User: Which surface of this chorismate-binding protein from the TACK group does my antibody Fv cover?

Target: MVKCPKCGAEVEKPSKEWSYRAFHVKRYDCPNCGTWFREYYHQGKLKFVLMPEPGKGIRKVERREQ

Starting Fv: VH: QVQLQESGPGLVKPSETLSLTCTVSGGSISISSRPWGWIRQPPGKGLEWIGSIYGGGYTSYNPSLKSRVTISVDTSKNQFSLKMNSMTAADTAVYYCARYGFYLDYSPSGSSGLYFAYWGQGTLVTVSS VL: QSALTQPPSVSGAPGQRVAISCTGSSANIGAGYAVHWYQQLPRTAPKLLIYGNSQRPSGVPDRFSGSQSGTSASLVITGLQPEDEADYFCQSNDYNLDGQVFGTGTKVTVL

Predicted starting complex, target first:
Amino acid sequence: MVKCPKCGAEVEKPSKEWSYRAFHVKRYDCPNCGTWFREYYHQGKLKFVLMPEPGKGIRKVERREQ
Amino acid sequence: QVQLQESGPGLVKPSETLSLTCTVSGGSISISSRPWGWIRQPPGKGLEWIGSIYGGGYTSYNPSLKSRVTISVDTSKNQFSLKMNSMTAADTAVYYCARYGFYLDYSPSGSSGLYFAYWGQGTLVTVSS
Amino acid sequence: QSALTQPPSVSGAPGQRVAISCTGSSANIGAGYAVHWYQQLPRTAPKLLIYGNSQRPSGVPDRFSGSQSGTSASLVITGLQPEDEADYFCQSNDYNLDGQVFGTGTKVTVL
Repeated sequence: MVKCPKCGAEVEKPSKEWSYRAFHVKRYDCPNCGTWFREYYHQGKLKFVLMPEPGKGIRKVERREQ
Repeated sequence: QVQLQESGPGLVKPSETLSLTCTVSGGSISISSRPWGWIRQPPGKGLEWIGSIYGGGYTSYNPSLKSRVTISVDTSKNQFSLKMNSMTAADTAVYYCARYGFYLDYSPSGSSGLYFAYWGQGTLVTVSS
Repeated sequence: QSALTQPPSVSGAPGQRVAISCTGSSANIGAGYAVHWYQQLPRTAPKLLIYGNSQRPSGVPDRFSGSQSGTSASLVITGLQPEDEADYFCQSNDYNLDGQVFGTGTKVTVL
């Protein structure tokens, strides 16, 4: 149901979900390219994504609200 | 079941381009759904990942080789290919094609990743004048 | 240079236990990527031996076992047999390579 941020393949469902502080967290594992990423939701809105990144370790990609 | 077979020249001159083809049988290639890879092994040495082609056409290449490598798919022939430019004696190796499998552990501390489930038999490429 | 580190060789007598370490980094094993192992008999292609840290494909004897902790992994062979004399490679995903990383390889010698 989401697009992999690395390869663009569709990932149908989270592999894991849990709560962390004020966030609902969804982890996805891409069966195409093998990366993982975590979506962090606050009050139903996606706030940021954590993913592995070359040279950066775990990178945070913030959702920009306009 | 799924079988892979490398084909191409066994001898390449320095500075020339290597072209290898992997023919897949016992299953079909679809650029939209299948990850495939190329690996090489210099004689008496270890394994080196060359690059991969994933569903949707995304490619990734070992940074040490990226400037001279191209991987492509021909679904009508059920084949994928490796081209490597500017060959030198250091590129002498056995070249393998492989099909990925995917692992996912759903436990809280679980891990995931791609592995090489099926390998071709390999083809030796010698770079010599 | 982005290789998983393995000892160059290990040896044991028939029936003994040997262990092969595979040491990675925060870019591969430490980033939540599993470790996979391949056996390469002389003059043959590598064959999948262990995937997902500890899973054995059909046909692999249970004397082969794998484990992972932190940024490292281990392959253990118990009841060592003469036919286990081979090269063994670990492999994981690595986000700095945007792809795959192999270990340096370990030759197992059966004495």

Expert: Numbering each chain sequentially, it covers the target's cysteine-bearing loops around Cys7 and Cys33, strand residues including Ser15, Lys16, Asp29 and Trp36, and the stretch from Pro52 to Gly57. All structures and effects here come from prediction, not measurement.

User: Would I regret ordering VL Asn93 to Gly?

Expert: Probably; predicted binding gets worse. This CDR-L3 asparagine only grazes target Gly34, and the variant has no reliable pose, so contacts explain little. Glycine may loosen the loop.

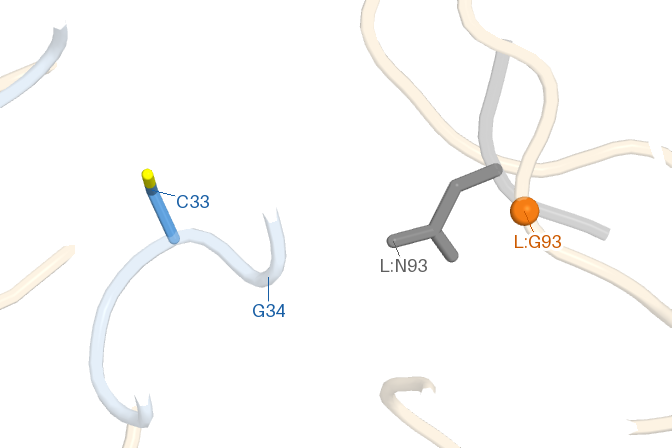
VL Asn93 to Gly near target Cys33 and Gly34, with old side chain gray, new orange and target residues blue. These views use one predicted model apiece and draw its polar contacts as dashes; the description keeps to bonds found in a majority of the models.

User: Does VH Leu114 to Tyr bind more tightly than the parent, the best design so far?

Expert: No, it is predicted to bind far less tightly. The CDR-H3 leucine rests against target Cys33 and Gly34. Tyrosine's placement is uncertain, but it may be too bulky there.

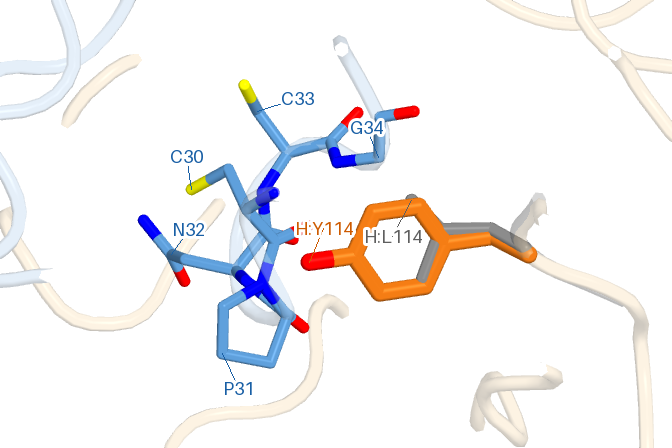
VH Leu114 to Tyr, overlaid on the parent's pose, with target Cys30 through Gly34.

User: Is it a worse binder after VH Tyr58 to Arg, VH Pro108 to Glu and VL Tyr95 to Asp?

Expert: Yes, far worse in the prediction. In the parent, VH Tyr58 meets target Lys6 and Cys7, VH Pro108's backbone hydrogen-bonds to target Lys16, and VL Tyr95 meets target Pro52 and Gly57. The new contacts are unresolved, and this design cannot separate the three added charges.

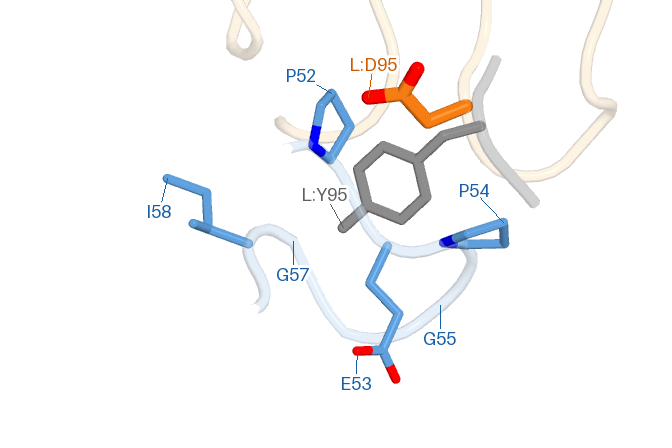
VL Tyr95 to Asp near target Pro52, Pro54 and Gly57.

User: Would I regret VH Tyr58 to Arg alone?

Expert: Probably; computed binding falls sharply, so this mutation suffices for a large loss. No dependable pose emerges, but trading the CDR-H2 ring for a positive charge beside target Lys6 plausibly costs packing and adds repulsion.

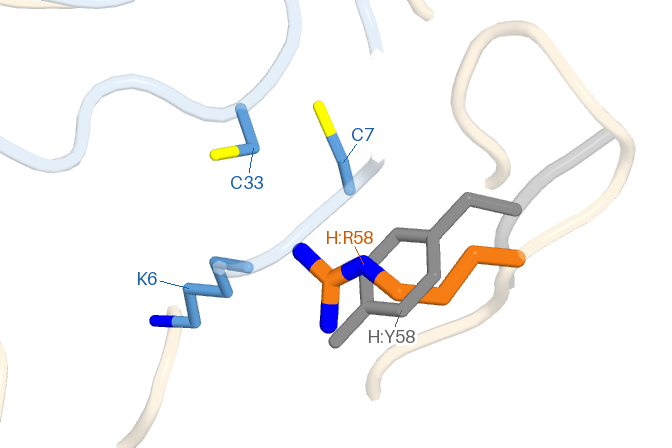
VH Tyr58 to Arg near target Lys6, Cys7 and Cys33.

User: Do VH Tyr54 to Phe, VH Leu104 to Lys and VL Gly32 to Arg tighten binding?

Expert: No, modelled binding is far weaker, with no settled pose. Originally, VH Tyr54 lies against target Asn32 and Cys33, VH Leu104 against target Ser15 and Asp29, and VL Gly32 brushes target Arg27. Positive charges near that arginine may hurt, though no mutation is isolated.

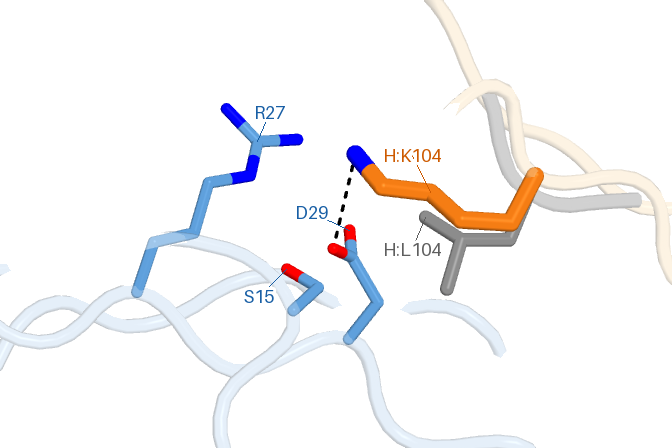
VH Leu104 to Lys near target Ser15, Arg27 and Asp29.

User: Is the binder worse after VH Tyr54 to Glu?

Expert: Yes, it is expected to bind far worse. Glutamate's contacts are uncertain, but a flexible, charged side chain probably cannot replace the CDR-H2 ring covering target Asn32 and Cys33.

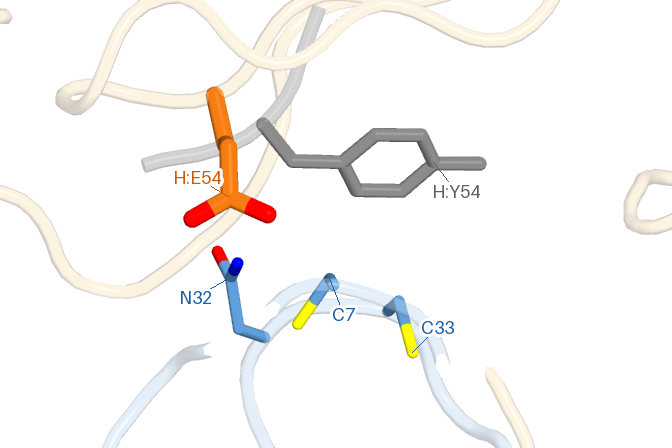
VH Tyr54 to Glu, overlaid on the parent's pose, with target Cys7, Asn32 and Cys33.

User: Is VH Gly110 to Phe something I'd regret ordering?

Expert: Not really; predicted binding is about unchanged. The CDR-H3 glycine skims target Lys16, whereas phenylalanine lies across target Ser15, Lys16, Arg27 and Asp29. VH Tyr58 also gains target Cys33, while VH Leu104 loses target Asp29, perhaps offsetting the gains. The parent stays.

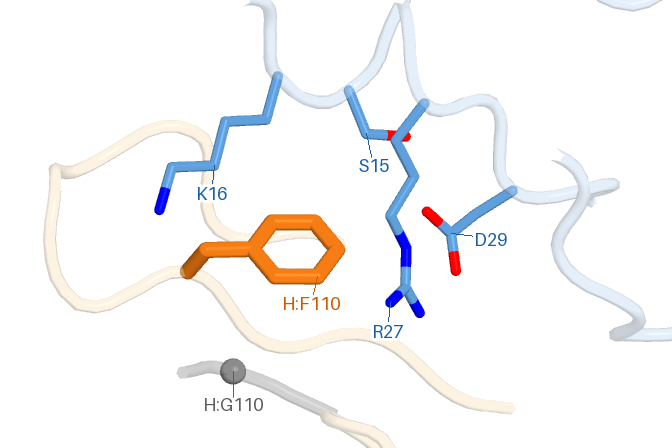
VH Gly110 to Phe near target Ser15, Lys16, Arg27 and Asp29.

User: Does VH Gly110 to Leu bind more tightly than the parent?

Expert: No, less tightly by prediction, and its pose is unclear. A branched side chain may fit beside target Lys16 less easily than a tiny glycine or a flat ring.

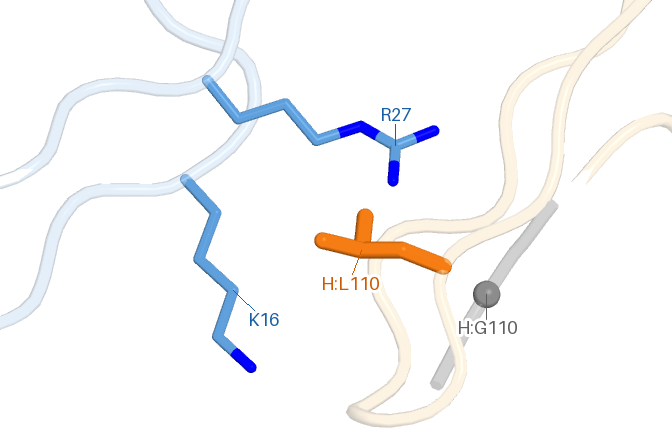
VH Gly110 to Leu near target Lys16 and Arg27.

User: Does VH Phe102 to Ile make a worse binder?

Expert: Yes, computed binding is far worse. This CDR-H3 ring spans target Asp29, Cys30 and Pro31. Isoleucine cannot be placed reliably; since it is also hydrophobic, the ring's shape probably matters.

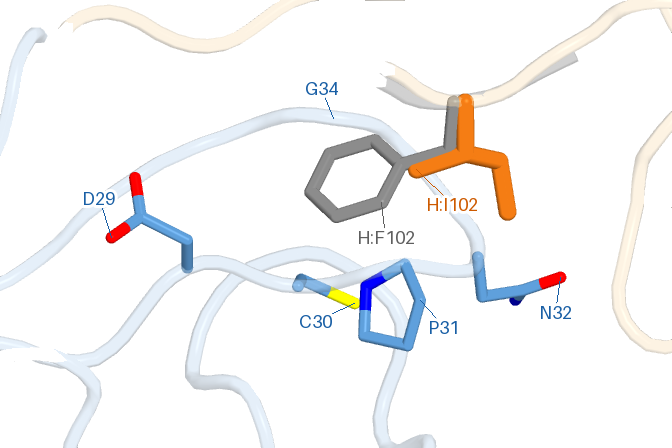
VH Phe102 to Ile, overlaid on the parent's pose, with target Asp29, Cys30 and Pro31.

User: Would I regret combining VH Tyr58 to Glu, VH Phe102 to Tyr and VH Ser112 to Gly?

Expert: Probably; modelled binding drops steeply, leaving the pose uncertain. Two contacting rings change, and VH Ser112 loses the hydroxyl that hydrogen-bonds to target Asp29. Any of these could contribute.

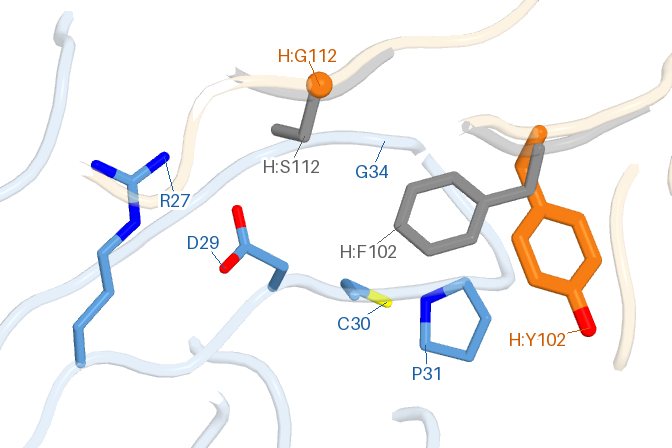
VH Phe102 to Tyr and VH Ser112 to Gly, overlaid on the parent's pose, with target Arg27, Asp29 and Pro31.

User: Does VH Tyr106 to Phe bind more tightly?

Expert: No, it is predicted to bind less tightly. The CDR-H3 tyrosine leans on target Ser15. Its hydroxyl seems useful, but neither that contact nor the variant's doubtful pose shows why.

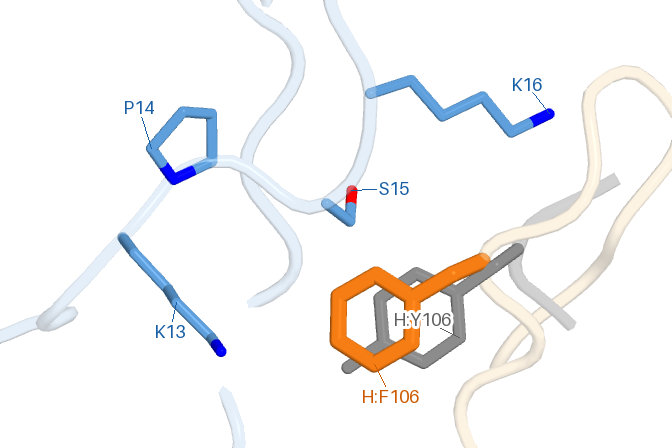
VH Tyr106 to Phe near target Lys13 through Lys16.

User: Is binding worse after VH Gly55 to Thr, VH Tyr58 to Val and VH Leu114 to Tyr?

Expert: Yes, far worse as modelled, with no trustworthy pose. VH Gly55's backbone normally hydrogen-bonds to target Asn32, and valine removes the ring beside target Lys6. VH Leu114 to Tyr is very costly alone, so the others' roles remain unclear.

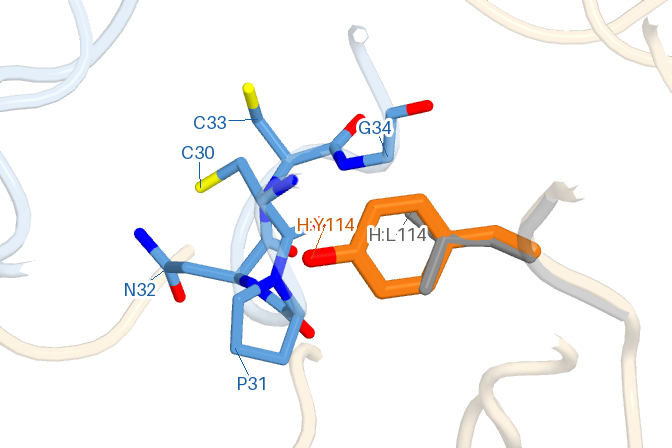
VH Leu114 to Tyr, overlaid on the parent's pose, with target Cys30 through Gly34.

User: Would I regret ordering VH Tyr58 to His?

Expert: Probably; predicted binding gets worse, though less than with arginine. Its contacts are unresolved, but a smaller, more polar ring may only partly replace tyrosine against target Lys6 and Cys7.

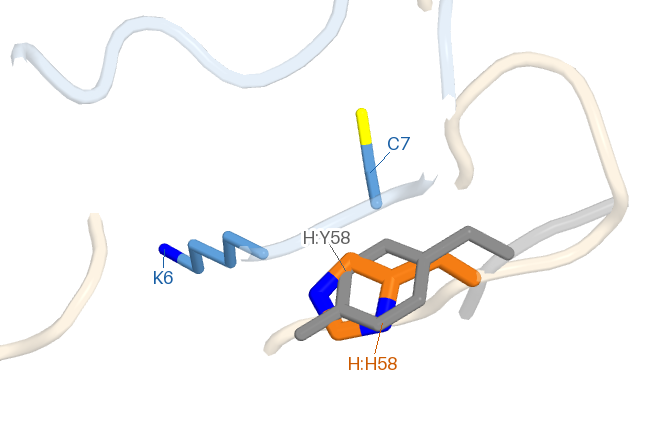
VH Tyr58 to His near target Lys6 and Cys7.

User: Does VH Pro35 to Ser bind more tightly than the parent?

Expert: Yes, far more tightly in the prediction. The CDR-H1 proline hardly reaches target Asn32, while serine hydrogen-bonds to both its backbone and its side chain. Proline cannot donate hydrogen bonds, so satisfying those polar groups likely explains the gain. This design becomes the parent.

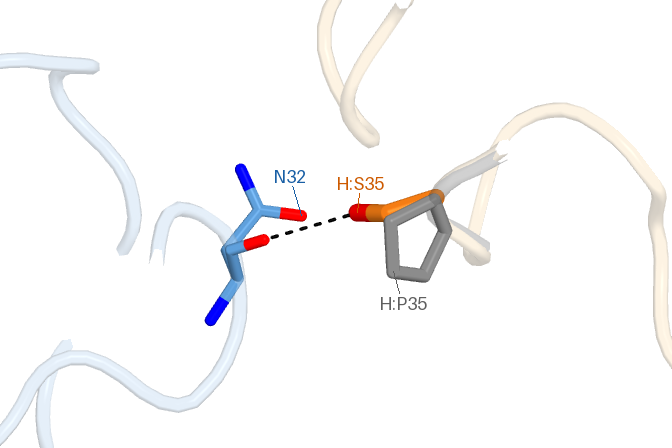
VH Pro35 to Ser near target Asn32.

User: Is this parent worse after VH Tyr54 to Glu, VH Ser107 to Thr and VL Asp98 to Ile?

Expert: Yes, expected binding is far worse, and the pose is unresolved. In the parent, VH Ser107's backbone hydrogen-bonds to target Lys16, while VL Asp98 salt-bridges target Lys6 and touches target Pro54. Isoleucine cannot keep that bridge, but VH Tyr54 to Glu, damaging alone earlier, may suffice.

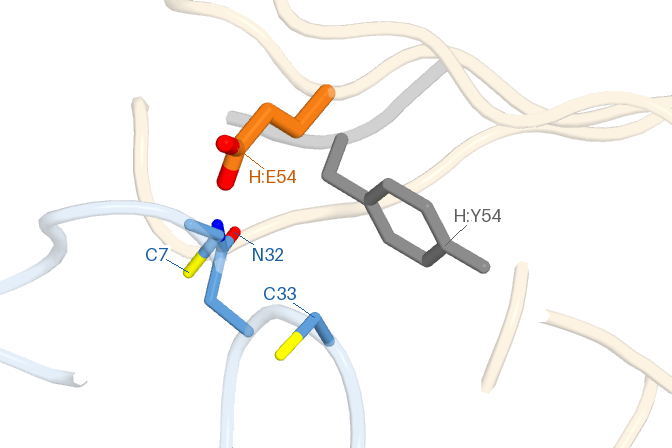
VH Tyr54 to Glu, overlaid on the parent's pose, with target Cys7, Asn32 and Cys33.

User: Would I regret VH Ser35 to Gln?

Expert: Probably; computed binding gets much worse. Glutamine has no secure placement and, although polar, may be too long to reproduce serine's hydrogen bonds to target Asn32.

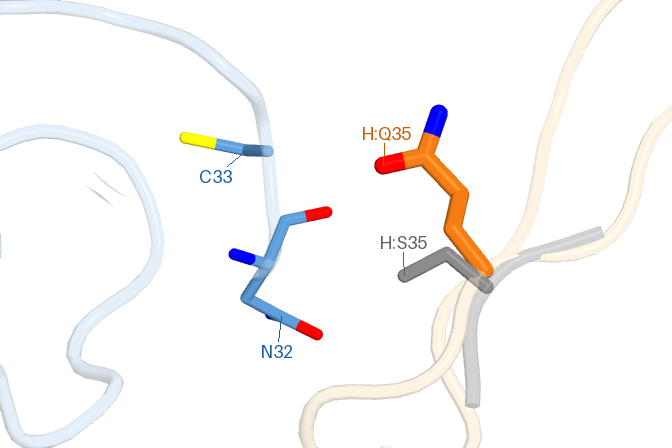
VH Ser35 to Gln, overlaid on the parent's pose, with target Asn32 and Cys33.

User: Do VH Tyr54 to Arg, VH Leu114 to Asp and VL Asp98 to Gly tighten binding?

Expert: No, predicted binding is far weaker, without a clear pose. Both side chains flanking target Cys33 become charged, and the salt-bridge partner of target Lys6 disappears. Lost packing is a plausible cause, but is not isolated.

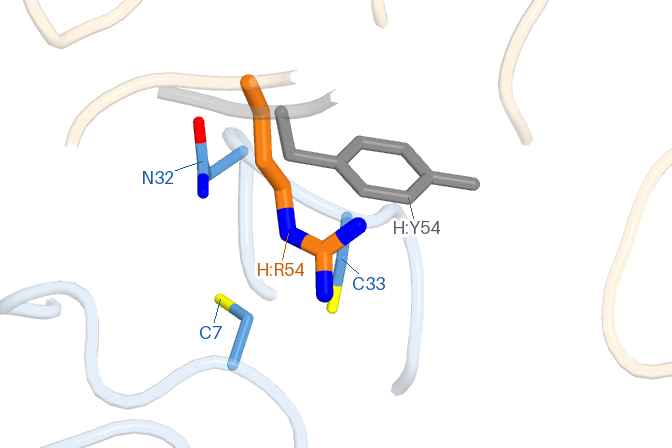
VH Tyr54 to Arg, overlaid on the parent's pose, with target Cys7, Asn32 and Cys33.

User: Is it a worse binder after VH Gly55 to Arg, VL Tyr33 to Ser and VL Asp98 to Gly?

Expert: No, it is predicted to bind better, and becomes the parent. VH Arg55 keeps the backbone hydrogen bond to target Asn32. VL Ser33 gives up tyrosine's contact with target Trp36, and VL Gly98 loses the salt bridge, only grazing target Pro54.

Elsewhere, VH Tyr106 gains target Lys13, VL Tyr95 gains target Thr35, and VL Ala31's backbone bonds to target Arg27. VH Leu104 leaves target Ser15 and Asp29, and VH Ser107 loses its bond to target Lys16. The interface may settle more favorably, but no single mutation earns the credit.

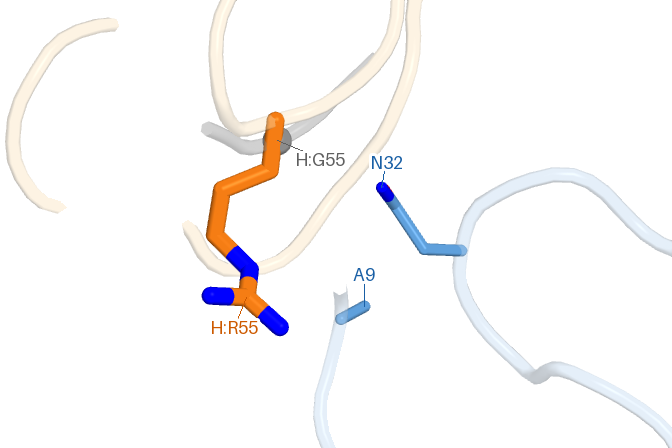
VH Gly55 to Arg near target Ala9 and Asn32.

User: Which design is best overall?

Expert: The one combining VH Pro35 to Ser, VH Gly55 to Arg, VL Tyr33 to Ser and VL Asp98 to Gly. Its interface is confidently modelled, and its predicted binding is far better than the start's.

Its sequence: VH: QVQLQESGPGLVKPSETLSLTCTVSGGSISISSRSWGWIRQPPGKGLEWIGSIYRGGYTSYNPSLKSRVTISVDTSKNQFSLKMNSMTAADTAVYYCARYGFYLDYSPSGSSGLYFAYWGQGTLVTVSS VL: QSALTQPPSVSGAPGQRVAISCTGSSANIGAGSAVHWYQQLPRTAPKLLIYGNSQRPSGVPDRFSGSQSGTSASLVITGLQPEDEADYFCQSNDYNLGGQVFGTGTKVTVL

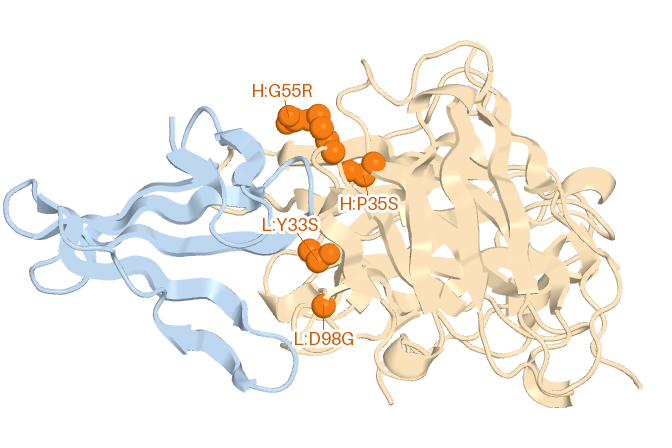
The final complex, with target pale blue, binder pale orange and side chains differing from the start as orange spheres.

User: What does this target want from a binder?

Expert: The predictions favor a close fit around target Asp29 through Gly34: a small hydrogen-bonding serine at VH 35, aromatic rings at VH 54 and 102, and leucine at VH 114. They also favor tyrosine at VH 58, against target Lys6 and Cys7, and at VH 106, against target Lys13 and Ser15. VH Ser112, VL Tyr95 and VL Asn96 add contacts whose individual worth is untested, while the salt bridge to target Lys6 is dispensable in at least one combination.

They argue against charges at VH 54 or 58, glutamine at VH 35, isoleucine at VH 102, leucine at VH 110, tyrosine at VH 114 and glycine at VL 93. Above all, they favor keeping the VH rings that already fit and offering target Asn32 a short polar partner.